User: The target is a WYL domain-containing protein from Cryobacterium, possibly a single domain of it.

Target sequence: MSALEQATVDQVTVNLTYTAAEGQTTRREVEPMIFALTAGQWKLVAWCRLREGIRWFALTRIQRATVTRHPCTGHQIEEIGKPPTLAHSVHF

Starting nanobody, numbered sequentially along the chain: QVQLQESGGGLVQAGGSLRLSCAASGSPFVPNGMGWYRQAPGKQREFVAISLVFTTEYAGSVKGRFTISRDNAKNTVYLQMNSLEPEDTAVYYCNVKLLGREYWGQGTQVTVSA

Reply: Every structure and binding effect described here comes from prediction rather than measurement.

User: The first trial is G100F, in the binder's CDR3. What happens?

Reply: The variant is predicted to bind far worse. Gly100 only grazes the target's Gln11, and with phenylalanine there the complex cannot be modelled reliably, so the new contacts are unknown. The loop may need glycine's flexibility or lack room for a ring. The starting sequence remains the working design.

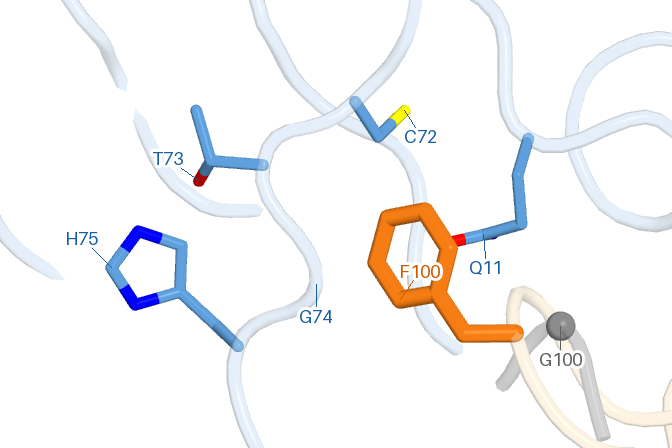
G100F, overlaid on the earlier design's pose near the target's Gln11 and His75, with the old side chain gray, the new one orange and target residues blue. The close-ups each come from a single predicted structure, whose polar contacts are dashed; the text goes by what most predictions agree on, which may be fewer bonds.

User: What about V53M, in CDR2?

Reply: Predicted binding is about the same, and the replacement is not kept. Like valine, methionine rests against the target's strand residues Phe35 and Trp42, while its backbone hydrogen-bonds to the target's Glu5. The longer side chain finds no new partner.

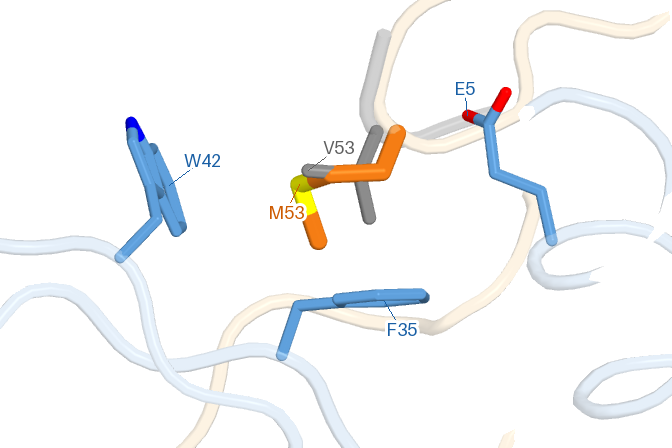
V53M with the target's Glu5, Phe35 and Trp42.

User: And E57H, further along CDR2?

Reply: This is a better predicted binder, and it becomes the working design. Glu57 brushes Gln6 on a target helix, whereas His57 brushes Ser2. The binder's Asn32 also goes from packing against the target's Thr8 to hydrogen-bonding with it. That bond, or shedding a negative charge near a helix carrying Glu5, may help, but such faint contacts at position 57 leave the cause uncertain.

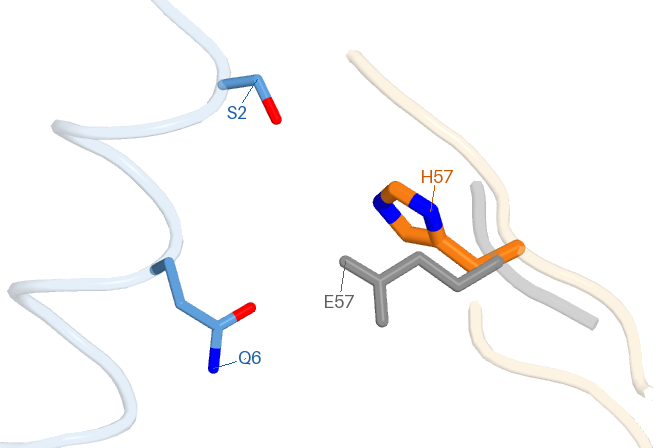
E57H with the target's Ser2 and Gln6.

User: How does V30I, in CDR1, fare?

Reply: It is expected to be a stronger binder and joins His57 in the working design. Val30 hardly reaches the target's Phe35, but Ile30 settles against Trp42. The extra carbon probably lets it cover more of that aromatic surface.

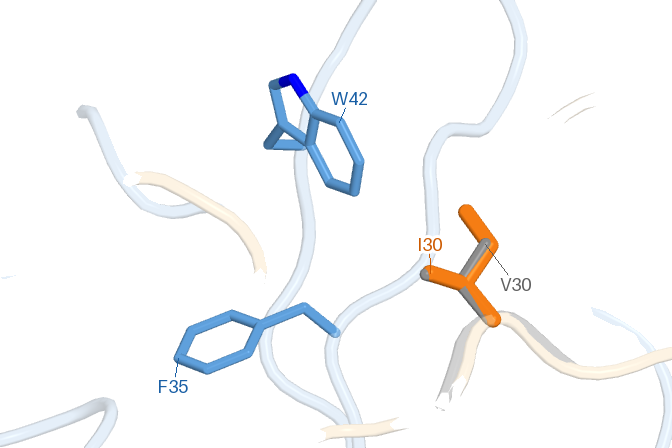
V30I with the target's Phe35 and Trp42.

User: What does L98Y do in CDR3?

Reply: It gives a poorer predicted binder, so Leu98 stays. Both side chains lie against the target's Ile77, and the binder's Asn32 loses its hydrogen bond to Thr8. The larger ring gains no partner and may disturb the neighboring loop.

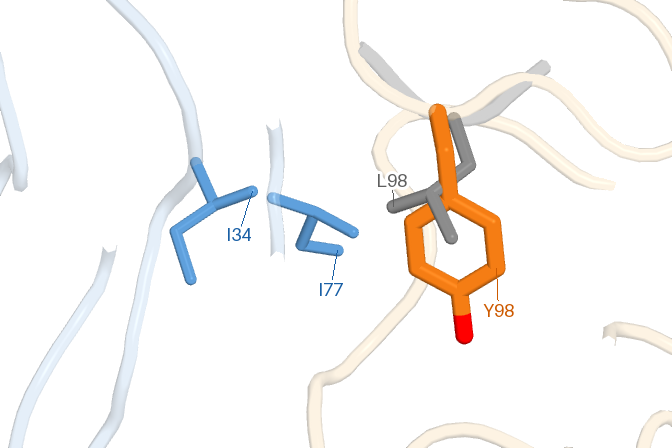
L98Y with the target's Ile34 and Ile77.

User: Next is L52I, in CDR2.

Reply: This variant is predicted to bind worse and is dropped. Leu52 leans on the target's Glu5, and isoleucine reaches Val9 as well. However, the binder's Asn32 trades its Thr8 hydrogen bond for simple packing, and its Leu99 loses touch with the target's Gln76. Branching nearer the backbone may shift the fit enough to outweigh the added contact.

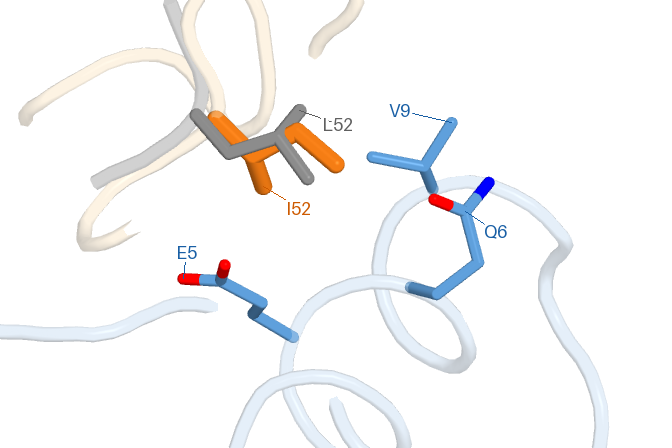
L52I with the target's Glu5, Gln6 and Val9.

User: What about F54L, also in CDR2?

Reply: A weaker binder is expected, so Phe54 stays. Its ring nestles among the target's Met1, Glu5, Phe35, Trp42 and Leu59. Leucine keeps Met1, Trp42 and the backbone hydrogen bond to Glu5, but loses the remaining packing. It is hydrophobic, yet apparently too small to fill this space.

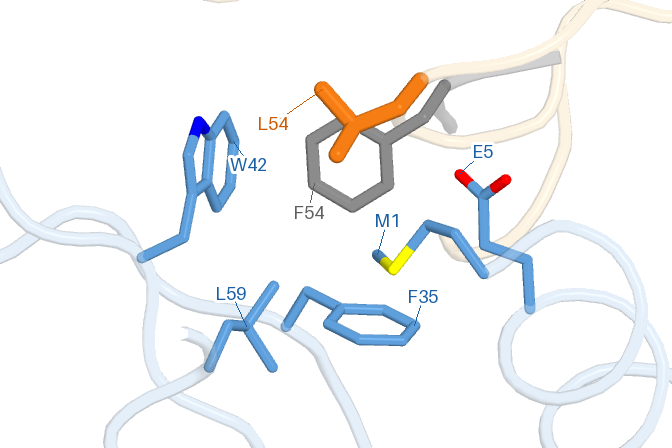
F54L with the target's Met1, Glu5, Phe35, Trp42 and Leu59.

User: R101D reverses a charge in CDR3. What is the result?

Reply: Predicted binding hardly changes, and the working design keeps Arg101. At this stage the arginine hydrogen-bonds to the target's Gln76 and forms a salt bridge with Glu78, while aspartate makes no lasting contact. Those polar links seem to contribute little, perhaps because water competes for them.

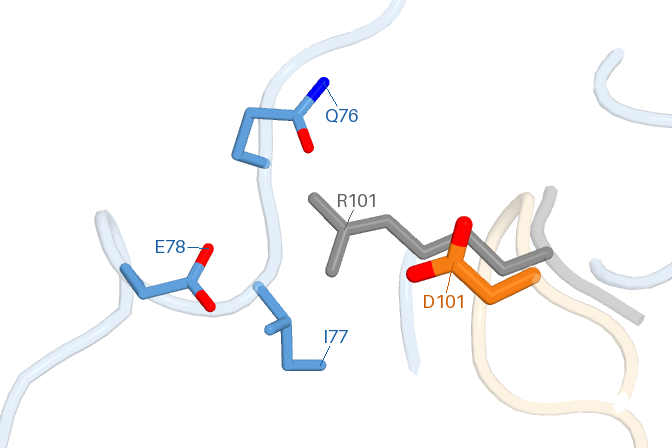
R101D with the target's Gln76, Ile77 and Glu78.

User: And V53E, back in CDR2?

Reply: It is a far poorer predicted binder and is discarded. Glutamate retains the backbone bond to the target's Glu5 and the contact with Phe35, but loses Trp42. The binder's Asn32 again swaps its Thr8 hydrogen bond for packing, and its Leu99 leaves Gln76. A carboxylate is probably costly against an aromatic surface and close to the acidic Glu5.

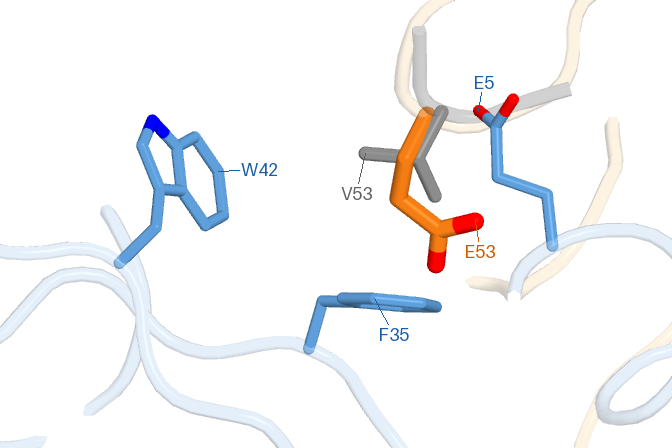
V53E with the target's Glu5, Phe35 and Trp42.

User: How does F54R compare with the working design?

Reply: It is predicted to bind much worse, so it is not kept. Arginine holds on to the target's Met1 and Trp42 and the backbone bond, but gives up the ring's packing with Glu5, Phe35 and Leu59. The binder's Asn32 also loses its hydrogen bond to Thr8. The likely problem is a charge placed in a largely hydrophobic hollow.

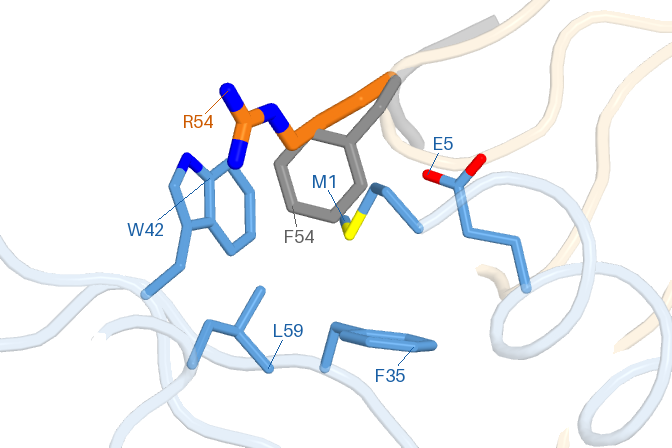
F54R with the target's Met1, Glu5, Phe35, Trp42 and Leu59.

User: V53M comes up again, now alongside Ile30 and His57. What happens?

Reply: This time it is expected to be a much weaker binder, and Val53 stays. Methionine still meets the target's Glu5, Phe35 and Trp42 as valine does, although the binder's Asn32 loses its bond to Thr8. These contacts do not explain so large a drop. One possibility is crowding with Ile30, which now also leans on Trp42.

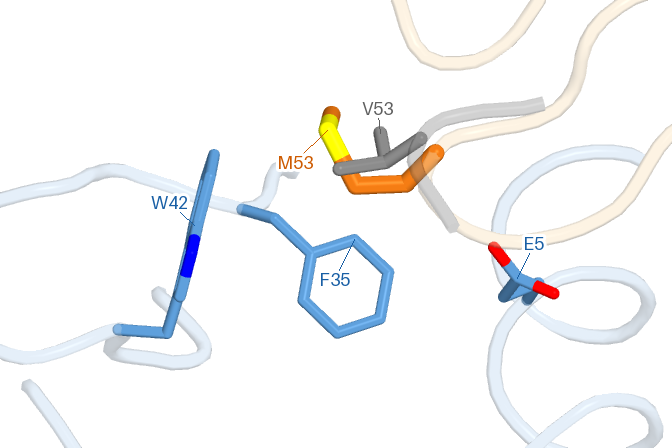
V53M with the target's Glu5, Phe35 and Trp42.

User: What about N32P, in CDR1?

Reply: The variant is predicted to bind better and becomes the working design. Asn32 hydrogen-bonds to the target's Thr8 and the backbone of Met33. Proline gives up those bonds and fits against Thr8 and Ile34, while the binder's Leu99 loses contact with Gln76. Nonpolar packing, perhaps with a stiffer loop, appears to more than compensate. The Thr8 hydrogen bond is therefore dispensable, and its loss alone may not explain the earlier setbacks.

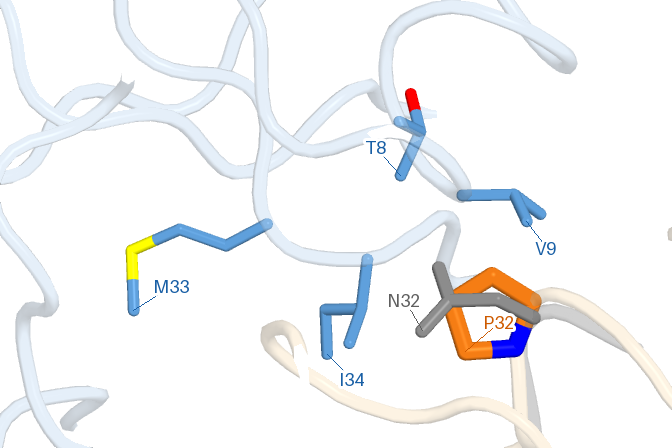
N32P with the target's Thr8, Met33 and Ile34.

User: What does I30D do to that design?

Reply: It makes a poorer predicted binder, so Ile30 remains. Isoleucine covers part of the target's Trp42, whereas aspartate has no persistent partner. A short, charged side chain probably favors water over the tryptophan ring.

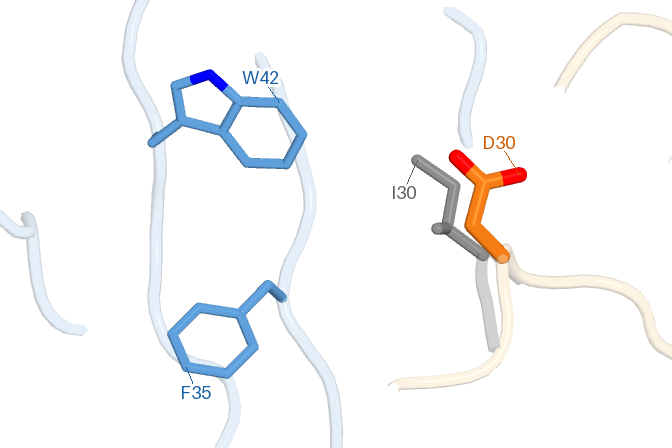
I30D with the target's Phe35 and Trp42.

User: How does F54L fare with Pro32 in place?

Reply: Again it is predicted to bind worse and is set aside. Leucine keeps the target's Glu5 and Trp42 but loses Met1, Phe35 and Leu59. The binder's His57 gains a hydrogen bond to Ser2, while its Ile30 slips off Trp42. Incomplete filling of the hollow fits both leucine trials.

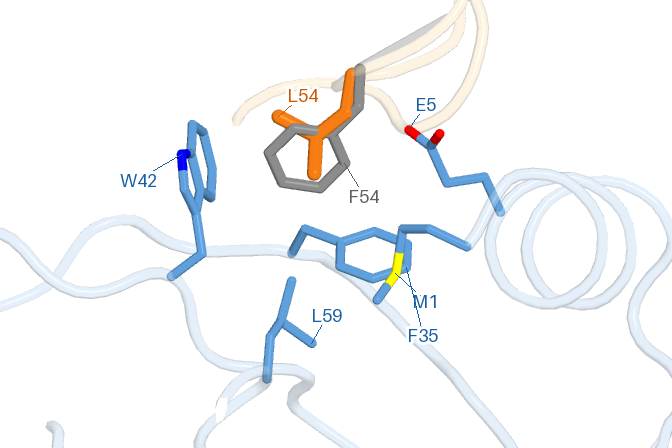
F54L with the target's Met1, Glu5, Phe35, Trp42 and Leu59.

User: And F29Y, in CDR1?

Reply: Expected binding is essentially unchanged, and Phe29 stays. Either ring sits against the target's Ile34, Ile77 and Ile80. This hydrophobic patch seems to tolerate the hydroxyl without rewarding it.

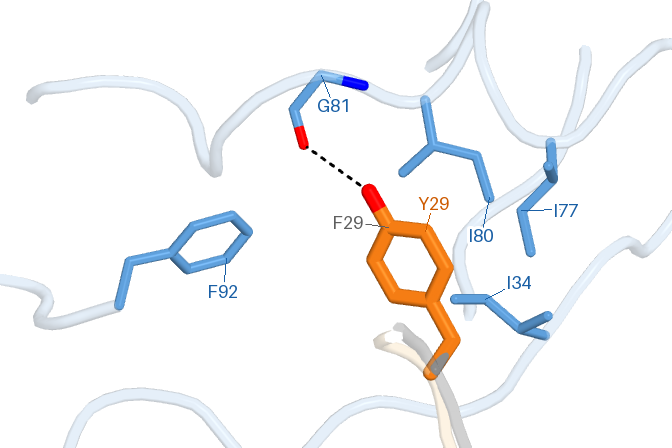
F29Y with the target's Ile34, Ile77 and Ile80.

User: What about I30L?

Reply: It is a comparable predicted binder, so the working design keeps Ile30. Leucine contacts the target's Trp42 just as isoleucine does. Together with the valine and aspartate results, this suggests that nonpolar reach matters here more than branching.

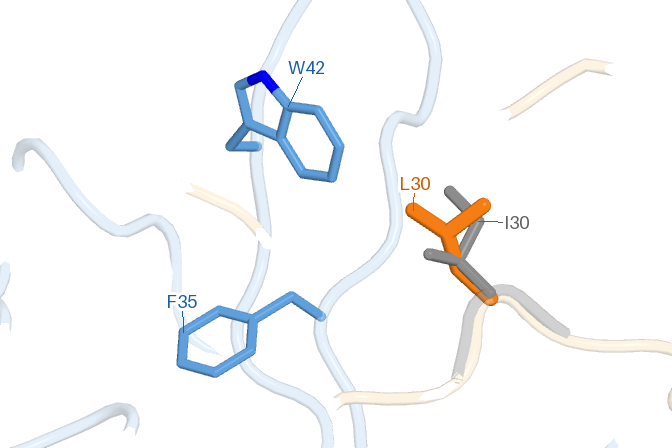
I30L with the target's Phe35 and Trp42.

User: How does F29I do?

Reply: It is predicted to bind about as well and is not adopted. Isoleucine keeps phenylalanine's contacts with the target's Ile34 and Ile77 but misses Ile80. Neither an aromatic ring nor the Ile80 contact appears essential.

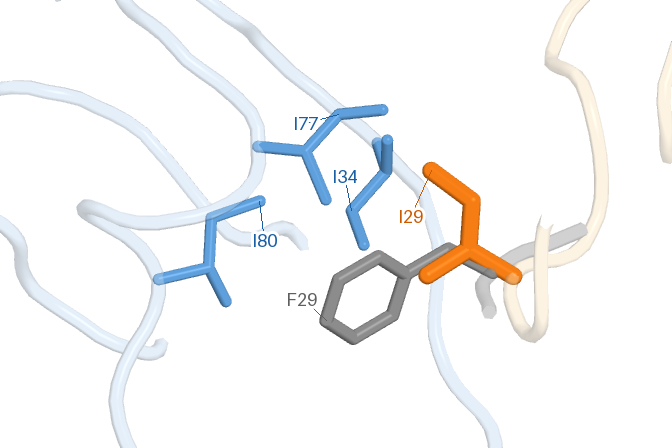
F29I with the target's Ile34, Ile77 and Ile80.

User: What is the result of F54K?

Reply: Lysine gives a far poorer predicted binder, and Phe54 remains. Like arginine, it keeps the target's Met1, Trp42 and the backbone bond, but loses packing with Glu5, Phe35 and Leu59. Leucine shows similar losses with a smaller penalty, which points to the charge as an added cost.

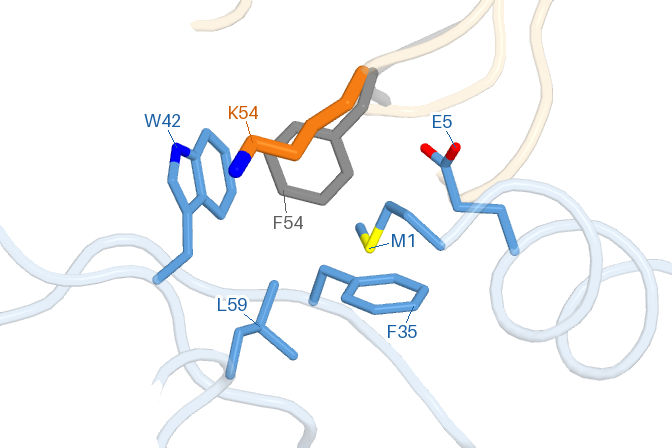
F54K with the target's Met1, Glu5, Phe35, Trp42 and Leu59.

User: And V53H?

Reply: It is expected to be a weaker binder, so Val53 is retained. Histidine preserves the backbone bond to the target's Glu5 and the contacts with Phe35 and Trp42, but the binder's Ile30 comes away from Trp42. The bulkier, more polar ring may crowd it out.

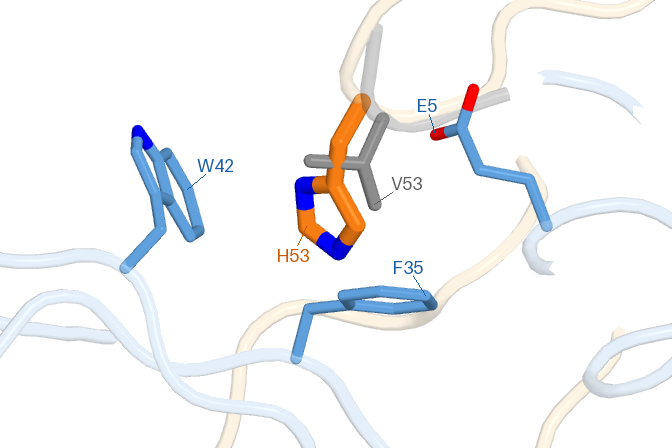
V53H with the target's Glu5, Phe35 and Trp42.

User: Which design comes out best overall?

Reply: The one carrying V30I/N32P/E57H is predicted to bind far better than the starting nanobody, and its interface is modelled with confidence.

Final sequence: QVQLQESGGGLVQAGGSLRLSCAASGSPFIPPGMGWYRQAPGKQREFVAISLVFTTHYAGSVKGRFTISRDNAKNTVYLQMNSLEPEDTAVYYCNVKLLGREYWGQGTQVTVSA

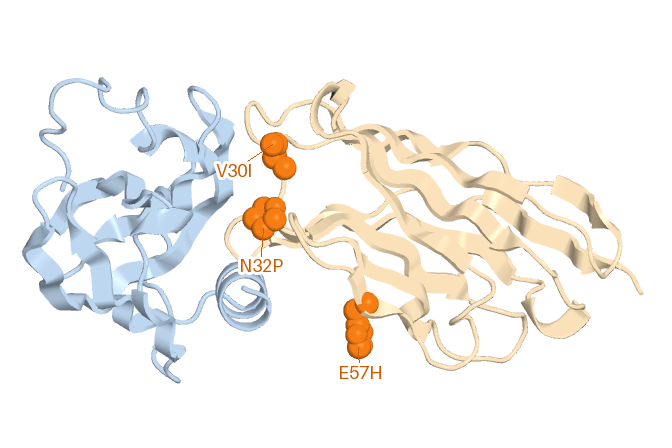
The whole final complex, with the target pale blue, the binder pale orange and the V30I/N32P/E57H side chains as orange spheres.

User: What does this target want from a binder?

Reply: The predictions favor close nonpolar packing around the target's Phe35 and Trp42. On the binder, that means phenylalanine at 54 to fill the hollow reaching to Met1 and Leu59, a compact valine at 53, and isoleucine or leucine at 30. The backbones of binder residues 53 to 55 hydrogen-bond to the target's Glu5, and Leu52 lies against it.

The target's Ile34 and Ile77 form another hydrophobic patch. Binder position 29 accepts phenylalanine, tyrosine or isoleucine there, while Leu98 and Leu99 cover Ile77. Proline is favored over asparagine at 32, against Thr8 and Ile34, and histidine over glutamate at 57, for less clear reasons. Arg101's polar contacts appear optional.

The predictions disfavor aspartate at 30, glutamate at 53, and lysine, arginine or the smaller leucine at 54. They also argue against isoleucine at 52, tyrosine at 98, phenylalanine in place of Gly100, and bulkier side chains at 53 once Ile30 shares Trp42.